A serine sat partway along an exposed helix, a small polar residue with mostly nonpolar neighbours. It belonged to the target, a GNAT family N-acetyltransferase from Bacilli, and the binder facing it was a 126-residue nanobody. Every structure and binding outcome here was predicted by computation, and none was measured in an experiment.

The target: MIDIKKTDELTPQELVTIFKERTKVFVVEQTCYYQEVDDDDYHCFHVRLLNDQTNELMAYSRIMQKDGYVTFGRVLVVERFRKQGLGKQLLSAVLAFIAANFPGQDVEIEAQAHLTKFYGSFGFKQTSEVYLLDNIPHCQMRLTAANI

The starting nanobody: EVQLVESGGGVVQPGGSLRLSCAASGFTSPALVMYWYRQAAGIERELIASIEYGGFTEYVKSVKGRFTISRDNSENTMYLQMNSLRAEDTGLYYCAKNVWTVSGTTFTFRKDDIYWGQGTLVTVSS

Structure prediction before any mutation:
Amino acid sequence: MIDIKKTDELTPQELVTIFKERTKVFVVEQTCYYQEVDDDDYHCFHVRLLNDQTNELMAYSRIMQKDGYVTFGRVLVVERFRKQGLGKQLLSAVLAFIAANFPGQDVEIEAQAHLTKFYGSFGFKQTSEVYLLDNIPHCQMRLTAANI
Amino acid sequence: EVQLVESGGGVVQPGGSLRLSCAASGFTSPALVMYWYRQAAGIERELIASIEYGGFTEYVKSVKGRFTISRDNSENTMYLQMNSLRAEDTGLYYCAKNVWTVSGTTFTFRKDDIYWGQGTLVTVSS
Repeated sequence: MIDIKKTDELTPQELVTIFKERTKVFVVEQTCYYQEVDDDDYHCFHVRLLNDQTNELMAYSRIMQKDGYVTFGRVLVVERFRKQGLGKQLLSAVLAFIAANFPGQDVEIEAQAHLTKFYGSFGFKQTSEVYLLDNIPHCQMRLTAANI
Repeated sequence: EVQLVESGGGVVQPGGSLRLSCAASGFTSPALVMYWYRQAAGIERELIASIEYGGFTEYVKSVKGRFTISRDNSENTMYLQMNSLRAEDTGLYYCAKNVWTVSGTTFTFRKDDIYWGQGTLVTVSS
């Protein structure tokens, strides 16, 4: 099941689960110490892939409207559900939602450099050189509205 | 008025080719996943190919390498290119898609929420 809600439509338990899984991946697994839960979390759409039988969170991303473009981030697949194609399913859902709700807007993301081919398979083009963000190589990537 | 309209079915010789189309109209959101199913006489419908919004495809073994599914998101249209057709490919071919459930600003997609077309007949006769 795929579920997309704004922050104020999530229960406290759902939100705690989201932040638990995000900090586990982006802070603990990646050994990267930063303000992982931030001000964007107040006003974003939370995309959740939920197990149909157990209702467990399997994959997650957040979508944010910015000034003149849409972005998404915090793309994760929960460790025990990895290598089952859920990353592709998640990104397909993100892009379908953006096309329906933000027509005519480009999508811009900060991608970890090792995922450039993954995002490229959705039509994203690299728009910056590689740089370090929290000691992890990143680049900017863009998908124009016409290509979503 | 919500519609899935299949076209391109017909009679073809073994080894021949057909291209099926499925046009979706009247839906409030784009299809996350679109499907081709087929039904031979006396058999339940079988899933043969699927394509996600992002362009990722899956096929059953019996058609892999012979059939190609594609979609045009801007036209809400899906296609099935069928090559090297065999007699066992004879059947009624259905387009299908999942639909989003919307409640306020909440969007929910369930794999069981499938909308079906009426089907287009493919006959492969020797």

Numbering ran sequentially along each chain, without an antibody scheme, making that serine S92. The nanobody's CDR1 and CDR2 loops covered its helix, while CDR3 paired with the target's first strand. Each variant was built on, and compared with, the best design so far, which we'll call the template.

## Variant 1: W100I/K111R

The predicted effect of W100I/K111R on binding, judged against the template, was a reduction. In CDR3, W100 had rested on target I4, while K111 only grazed target D52. The variant could not be placed reliably, leaving us no new contacts to read. Isoleucine may have been too small to replace the tryptophan ring, but the edits were not separated.

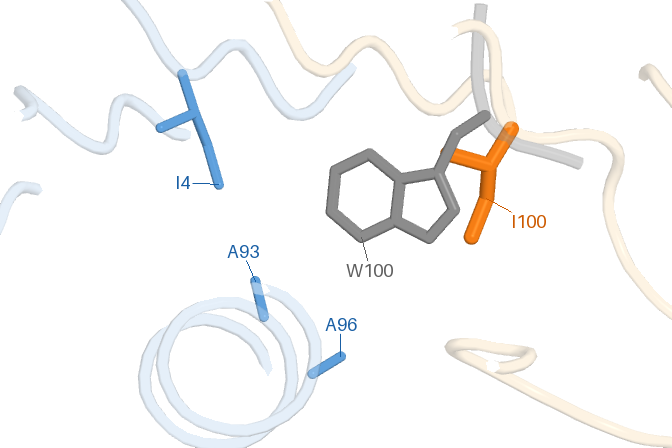
W100I beside target I4, A93 and A96, with the old side chain gray, the new one orange and the target's residues blue. Only one of the repeated predictions is pictured each time, with dashes for its possible hydrogen bonds; the discussion ignores those that don't recur across predictions.

## Variant 2: W100L/T108K

Once W100L/T108K was present, the binder's predicted hold loosened. Besides removing the same ring, this replaced a CDR3 threonine that lay against target M1 and hydrogen-bonded to target D3. You might expect lysine to suit an aspartate, but no trustworthy arrangement emerged, and either edit could have been responsible.

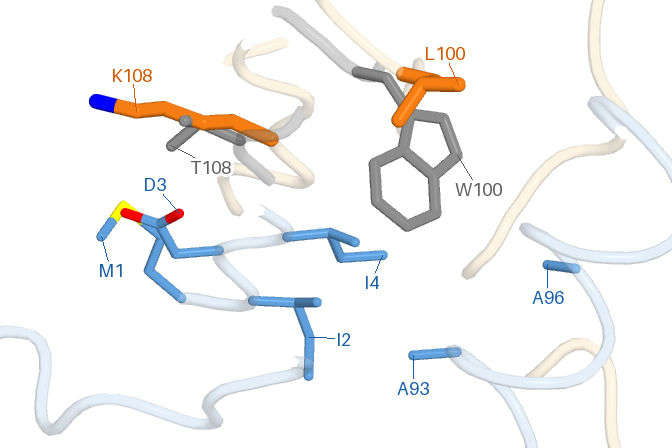
T108K and W100L with target M1, D3, I4, A93 and A96.

## Variant 3: F107Y

With F107Y in place, predicted binding was stronger than for the template. This CDR3 residue kept its backbone hydrogen bond to target I4 and its packing against target F97, and its new hydroxyl reached target N101. Gaining a polar partner while keeping the ring probably explained the improvement, even though binder T105 and T108 lost hydrogen bonds to target E9 and D3. This became the template.

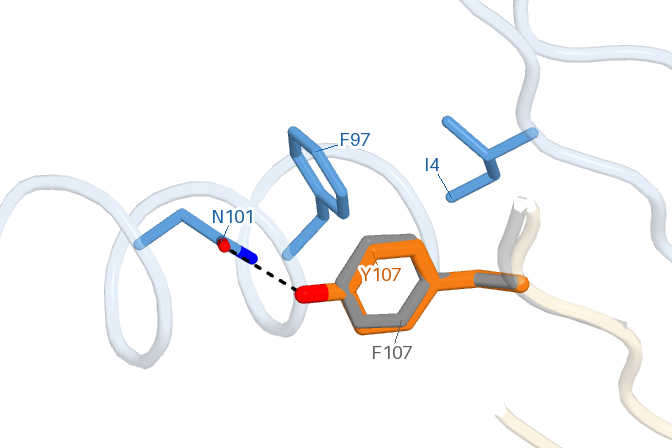
F107Y with target I4, F97 and N101.

## Variant 4: E52R/R110I

The computed binding outlook for E52R/R110I was strongly negative. E52 in CDR2 had hydrogen-bonded to target S92, and R110 in CDR3 had leaned on target M1. One edit reversed a charge and the other removed one, but the variant's placement was too uncertain to show which mattered.

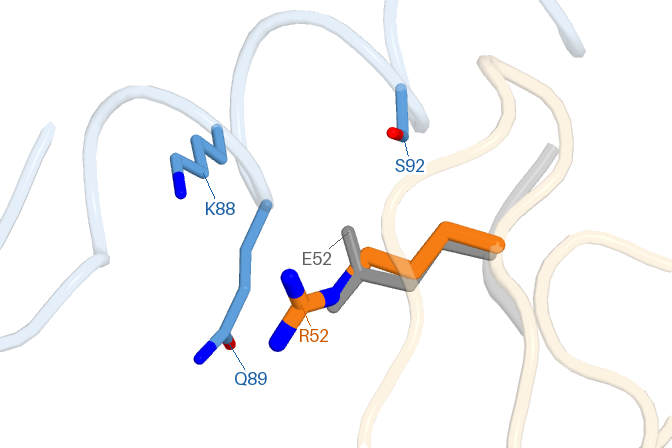
E52R, laid onto the earlier design's pose, near target K88, Q89 and S92.

## Variant 5: E52W/T106Q

Next came E52W/T106Q, and predicted binding went up sharply. W52 traded the glutamate's hydrogen bond for packing across target Q89 and S92, while in CDR3, position 106 shifted from target K5 to E9. Nearby, binder Y53 took over from G54 in bonding to target S92 through its backbone, and lost its bond to target I148. Binder F56 also gained contact with target Q89.

A broad ring plausibly covered the helix better than a carboxylate, although the credit belonged to the pair. Both edits entered the template.

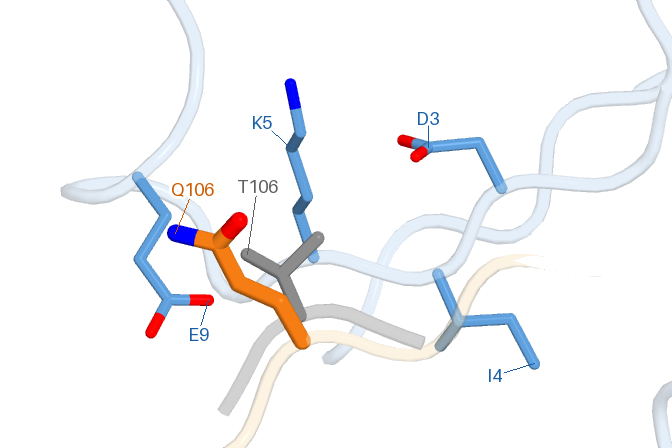
T106Q with target D3, I4, K5 and E9.

## Variant 6: L32V/Y53F

For the L32V/Y53F variant, the predicted strength of binding shrank. In CDR1, valine touched target S92 and A93 just as leucine had. In CDR2, F53 stayed on target L95, A96 and I148, exchanging packing on A99 for S92. These similar contacts did not explain the decline.

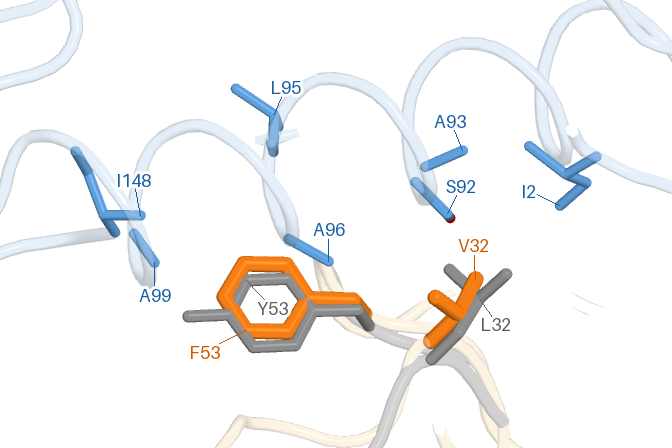
Y53F and L32V with target S92, A93, L95, A96, A99 and I148.

## Variant 7: Q106Y/K111E

The modelled effect of Q106Y/K111E was a reduction in binding. Y106 kept contact with target E9 and added K5, but E111 put a negative charge near target D52, where lysine had offered a positive one. Repulsion was a reasonable suspect, though the tyrosine could not be cleared.

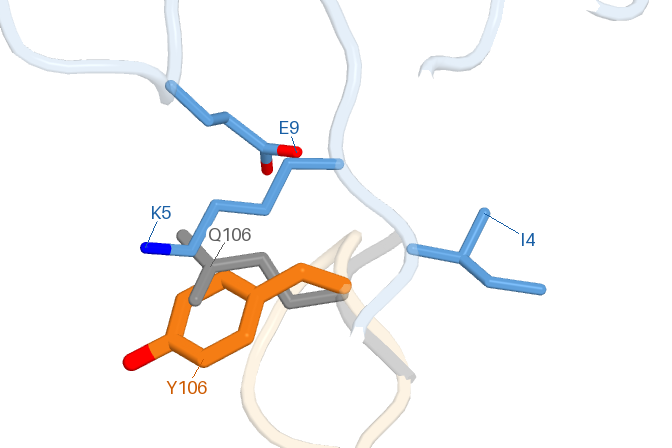
Q106Y with target I4, K5 and E9.

## Variant 8: Y53G/Y107W

When Y53G/Y107W was present, the binder's expected hold loosened greatly. Glycine gave up the ring that had covered target L95, A96, A99 and I148, along with the backbone bond to S92. W107 kept its strand pairing and reached target A96 and A100, but no longer bonded to N101. Stripping a nonpolar patch and losing a polar partner could both have contributed.

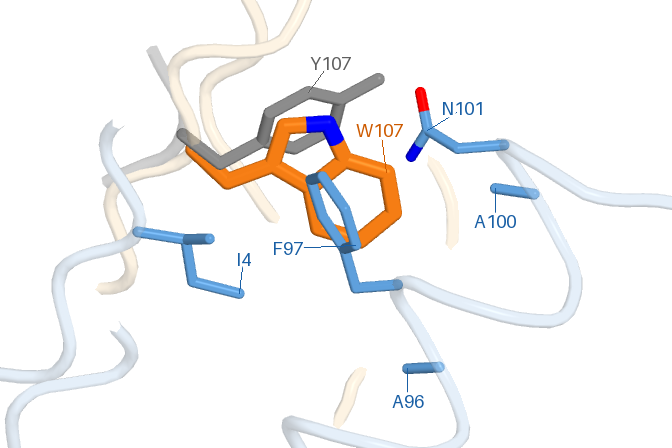
Y107W with target I4, A96, F97, A100 and N101.

## Variant 9: L32W/F109Y

With L32W/F109Y in place, modelled binding was far weaker than for the template. W32 retained target S92 and A93, added I2 and Q89, and hydrogen-bonded to the Q89 backbone. In CDR3, Y109 met target I2 as phenylalanine had. So a richer set of contacts accompanied a poorer result. Tryptophan may have crowded the helix, but the contacts themselves gave no explanation.

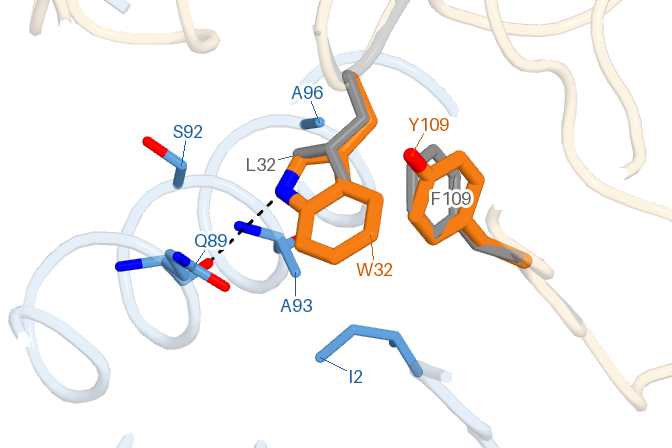
L32W and F109Y with target I2, Q89, S92 and A93.

## Variant 10: W52Y

For W52Y, the predicted binding outlook was negative. Tyrosine still lay on target Q89 and S92, and binder Y53 regained its bond to the target I148 backbone, but binder F56 lost target Q89 and F122. This single edit showed a preference for tryptophan, perhaps because the larger ring also helped seat its neighbour.

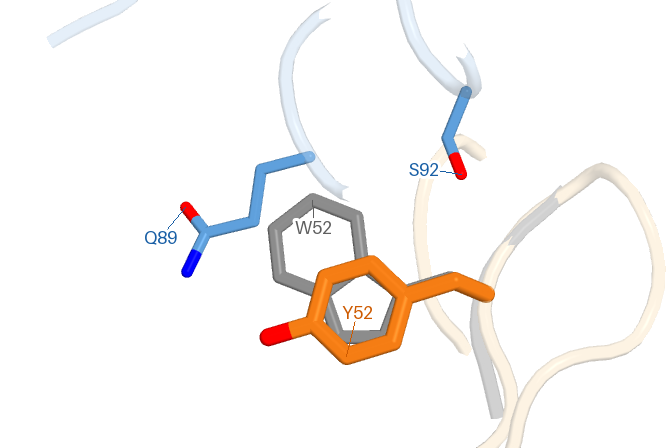
W52Y with target Q89 and S92.

## Variant 11: T105G/Q106S

On to T105G/Q106S, where computed binding went down. In CDR3, T105 had rested against target F45, whereas glycine only brushed I4 and E9. S106 touched target K5 instead of E9, and binder F56 lost target F122. The shorter residues probably left this stretch of loop with less support, and glycine may have made it floppier.

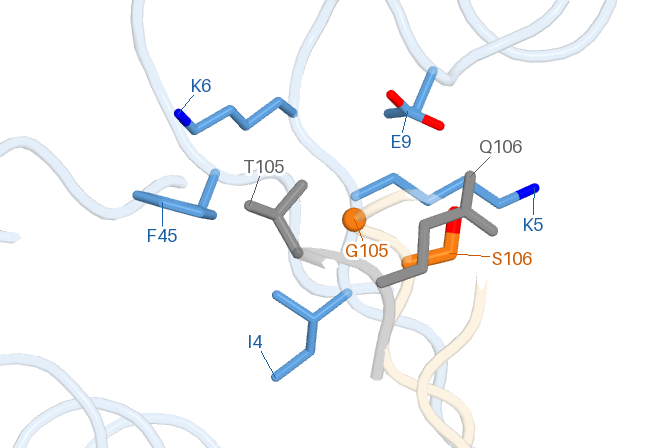
Q106S and T105G with target I4, K5, K6, E9 and F45.

## Variant 12: Y53F/F109A

For the Y53F/F109A variant, the computed strength of binding grew. F53 kept the tyrosine's contacts and added packing on target S92. A109 stopped packing against target I2, as did binder W100, but the backbone hydrogen bond from position 109 survived. Strand pairing there apparently needed no large side chain.

Recall that Y53F had also appeared in a losing pair with L32V, so we cannot credit it alone. Both Y53F and F109A joined the template.

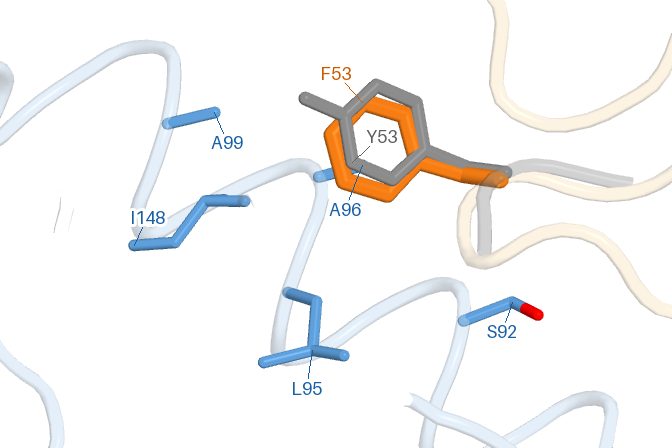
Y53F with target S92, L95, A96, A99 and I148.

## Variant 13: F56W/A109G

The predicted effect of F56W/A109G was a large reduction in binding. In CDR2, W56 preserved the contacts with target K88, Q89 and F122 and added a hydrogen bond to S92. G109 still paired with target I2. Nothing in those contacts accounted for the drop, though glycine's flexibility or tryptophan's bulk might have.

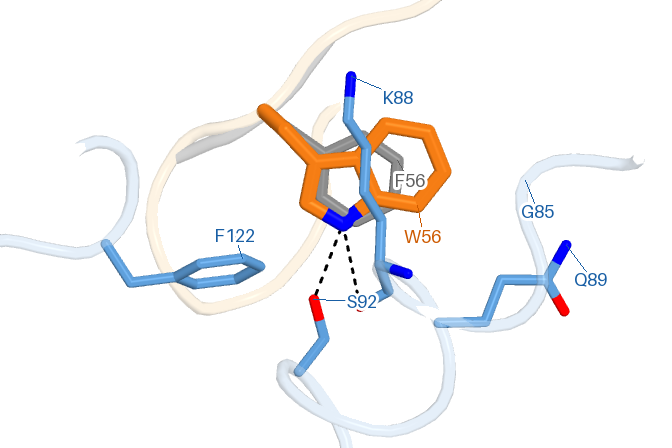
F56W with target K88, Q89, S92 and F122.

## Variant 14: W52Y/F53Y

With W52Y/F53Y present, the binder's modelled hold loosened. Y52 kept target Q89 and S92, while Y53 traded packing on target S92 for a hydrogen bond to the I148 backbone. Binder F56 again lost target Q89. That echoed W52Y alone, which may have been enough to explain the result.

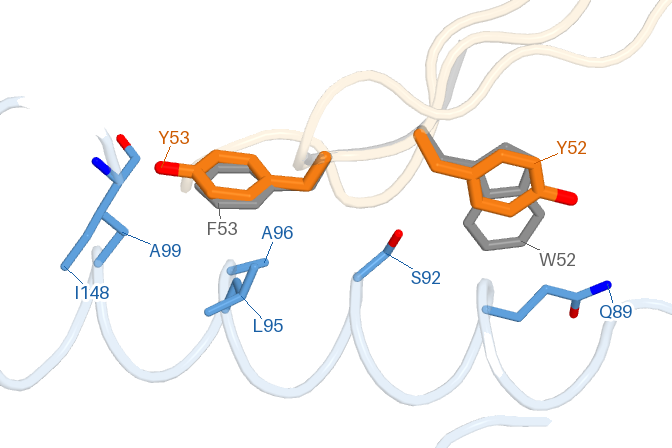
F53Y and W52Y with target Q89, S92, L95, A96 and I148.

## Variant 15: W52P/Y107M

With W52P/Y107M in place, expected binding was much weaker than for the template. Proline scarcely reached target S92, where tryptophan had covered both it and Q89. M107 kept the backbone pairing and target F97, but lost packing on target I4 and all contact with N101. Removing a ring from each of two loops probably cost on both sides of the site.

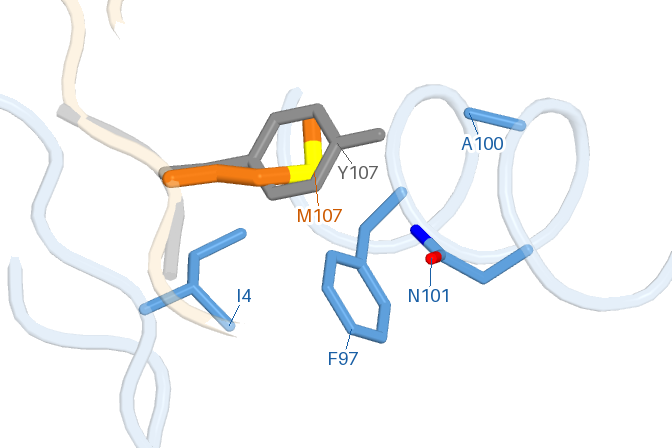
Y107M with target I4, F97, A100 and N101.

## Variant 16: F56L/Y107R

The modelled binding outlook for F56L/Y107R was strongly negative. L56 held on to target K88 but let go of Q89 and F122. R107, like methionine before it, lost target N101 and the packing on I4. Neither replacement seemed able to reproduce the fit of a flat ring, though their costs could not be told apart.

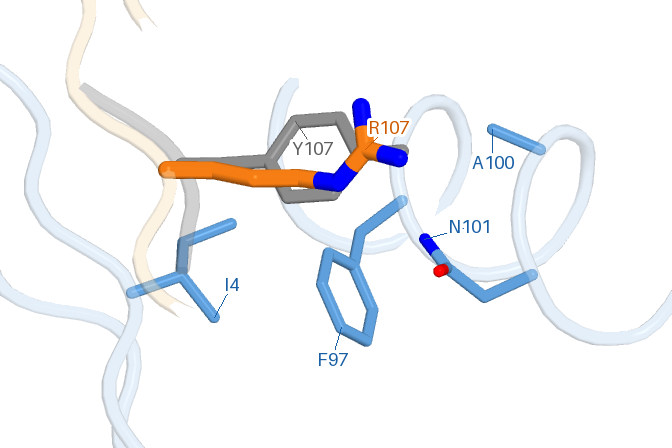
Y107R with target I4, F97, A100 and N101.

## Variant 17: T108M

As for T108M, predicted binding went down steeply. In this template, T108 lay against target M1 and was again hydrogen-bonded to D3. Methionine did neither, merely skimming target I2 and D3, and the bond to target E9 passed from binder Q106 to T105. Here the loss belonged to a single edit. Threonine likely suited the spot because it combines a hydroxyl with a branched shape that favors strands.

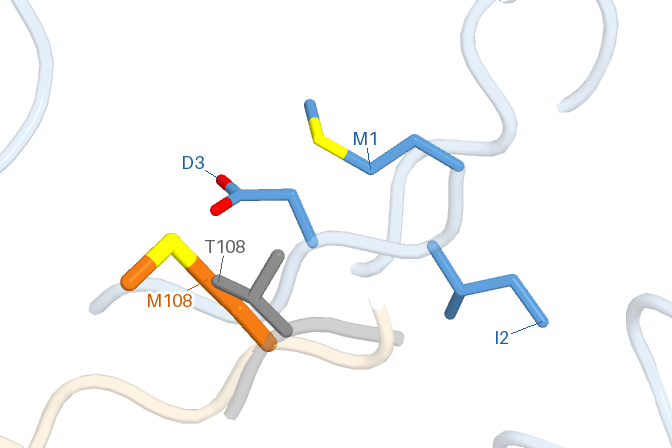
T108M with target M1, I2 and D3.

## Variant 18: F53Y/F56N

For the F53Y/F56N variant, the expected strength of binding shrank greatly. Y53 bonded to the target I148 backbone but left A99, and N56 kept only target K88, losing Q89 and F122. The resemblance to F56L suggested that the missing ring mattered, although neither edit was isolated.

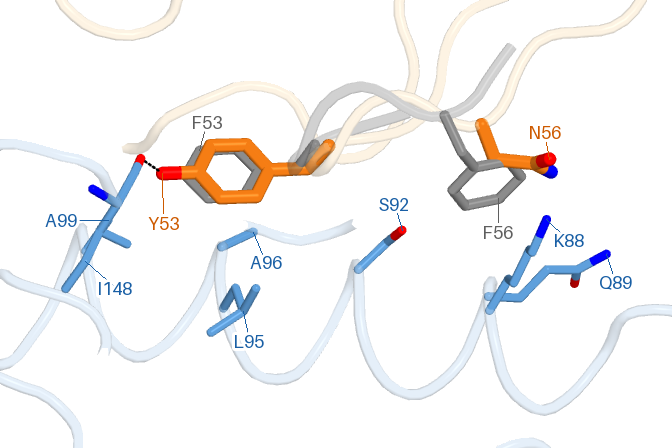
F53Y and F56N with target K88, Q89, S92, A99 and I148.

## The overall picture

The best design was variant 12, which carried E52W/Y53F/T106Q/F107Y/F109A and was predicted to bind far better than the start.

Its sequence: EVQLVESGGGVVQPGGSLRLSCAASGFTSPALVMYWYRQAAGIERELIASIWFGGFTEYVKSVKGRFTISRDNSENTMYLQMNSLRAEDTGLYYCAKNVWTVSGTQYTARKDDIYWGQGTLVTVSS

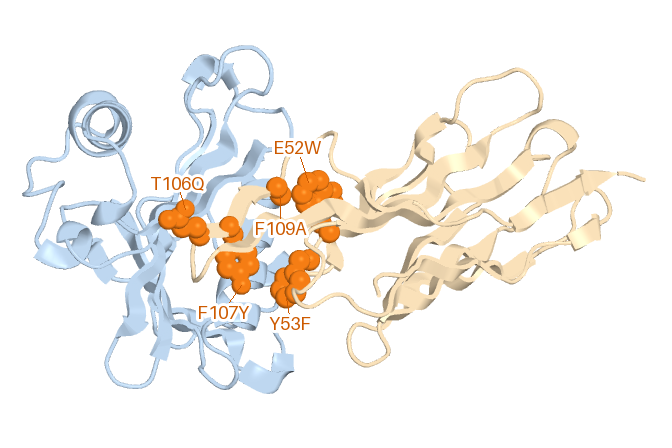
The whole final complex, with the target pale blue, the binder pale orange and the side chains that differ from the start as orange spheres.

So what did this target want? Over the helix around target S92, the predictions favored aromatic side chains in CDR2: tryptophan at 52 across target Q89 and S92, phenylalanine at 53 on the nonpolar patch around target L95 and A96, and phenylalanine at 56 reaching target F122. Only the preference at 52 was tested alone. The favored design also retained binder L32 and W100.

Along the target's first strand, the predictions favored backbone pairing through binder positions 107 and 109. Single edits supported tyrosine at 107, bridging target F97 and N101, and threonine at 108, facing target D3. Alanine sufficed at 109, and binder T105 and Q106 supplied contacts with target F45 and E9.

The predictions disfavored methionine at binder position 108 and, on the less certain evidence of paired edits, losing the rings at 52, 53, 56, 100 or 107. The same caution applied to glycine at 105 or 109, an acidic residue near target D52, and tryptophan at 32, 56 or 107, where added contacts came with weaker predicted binding.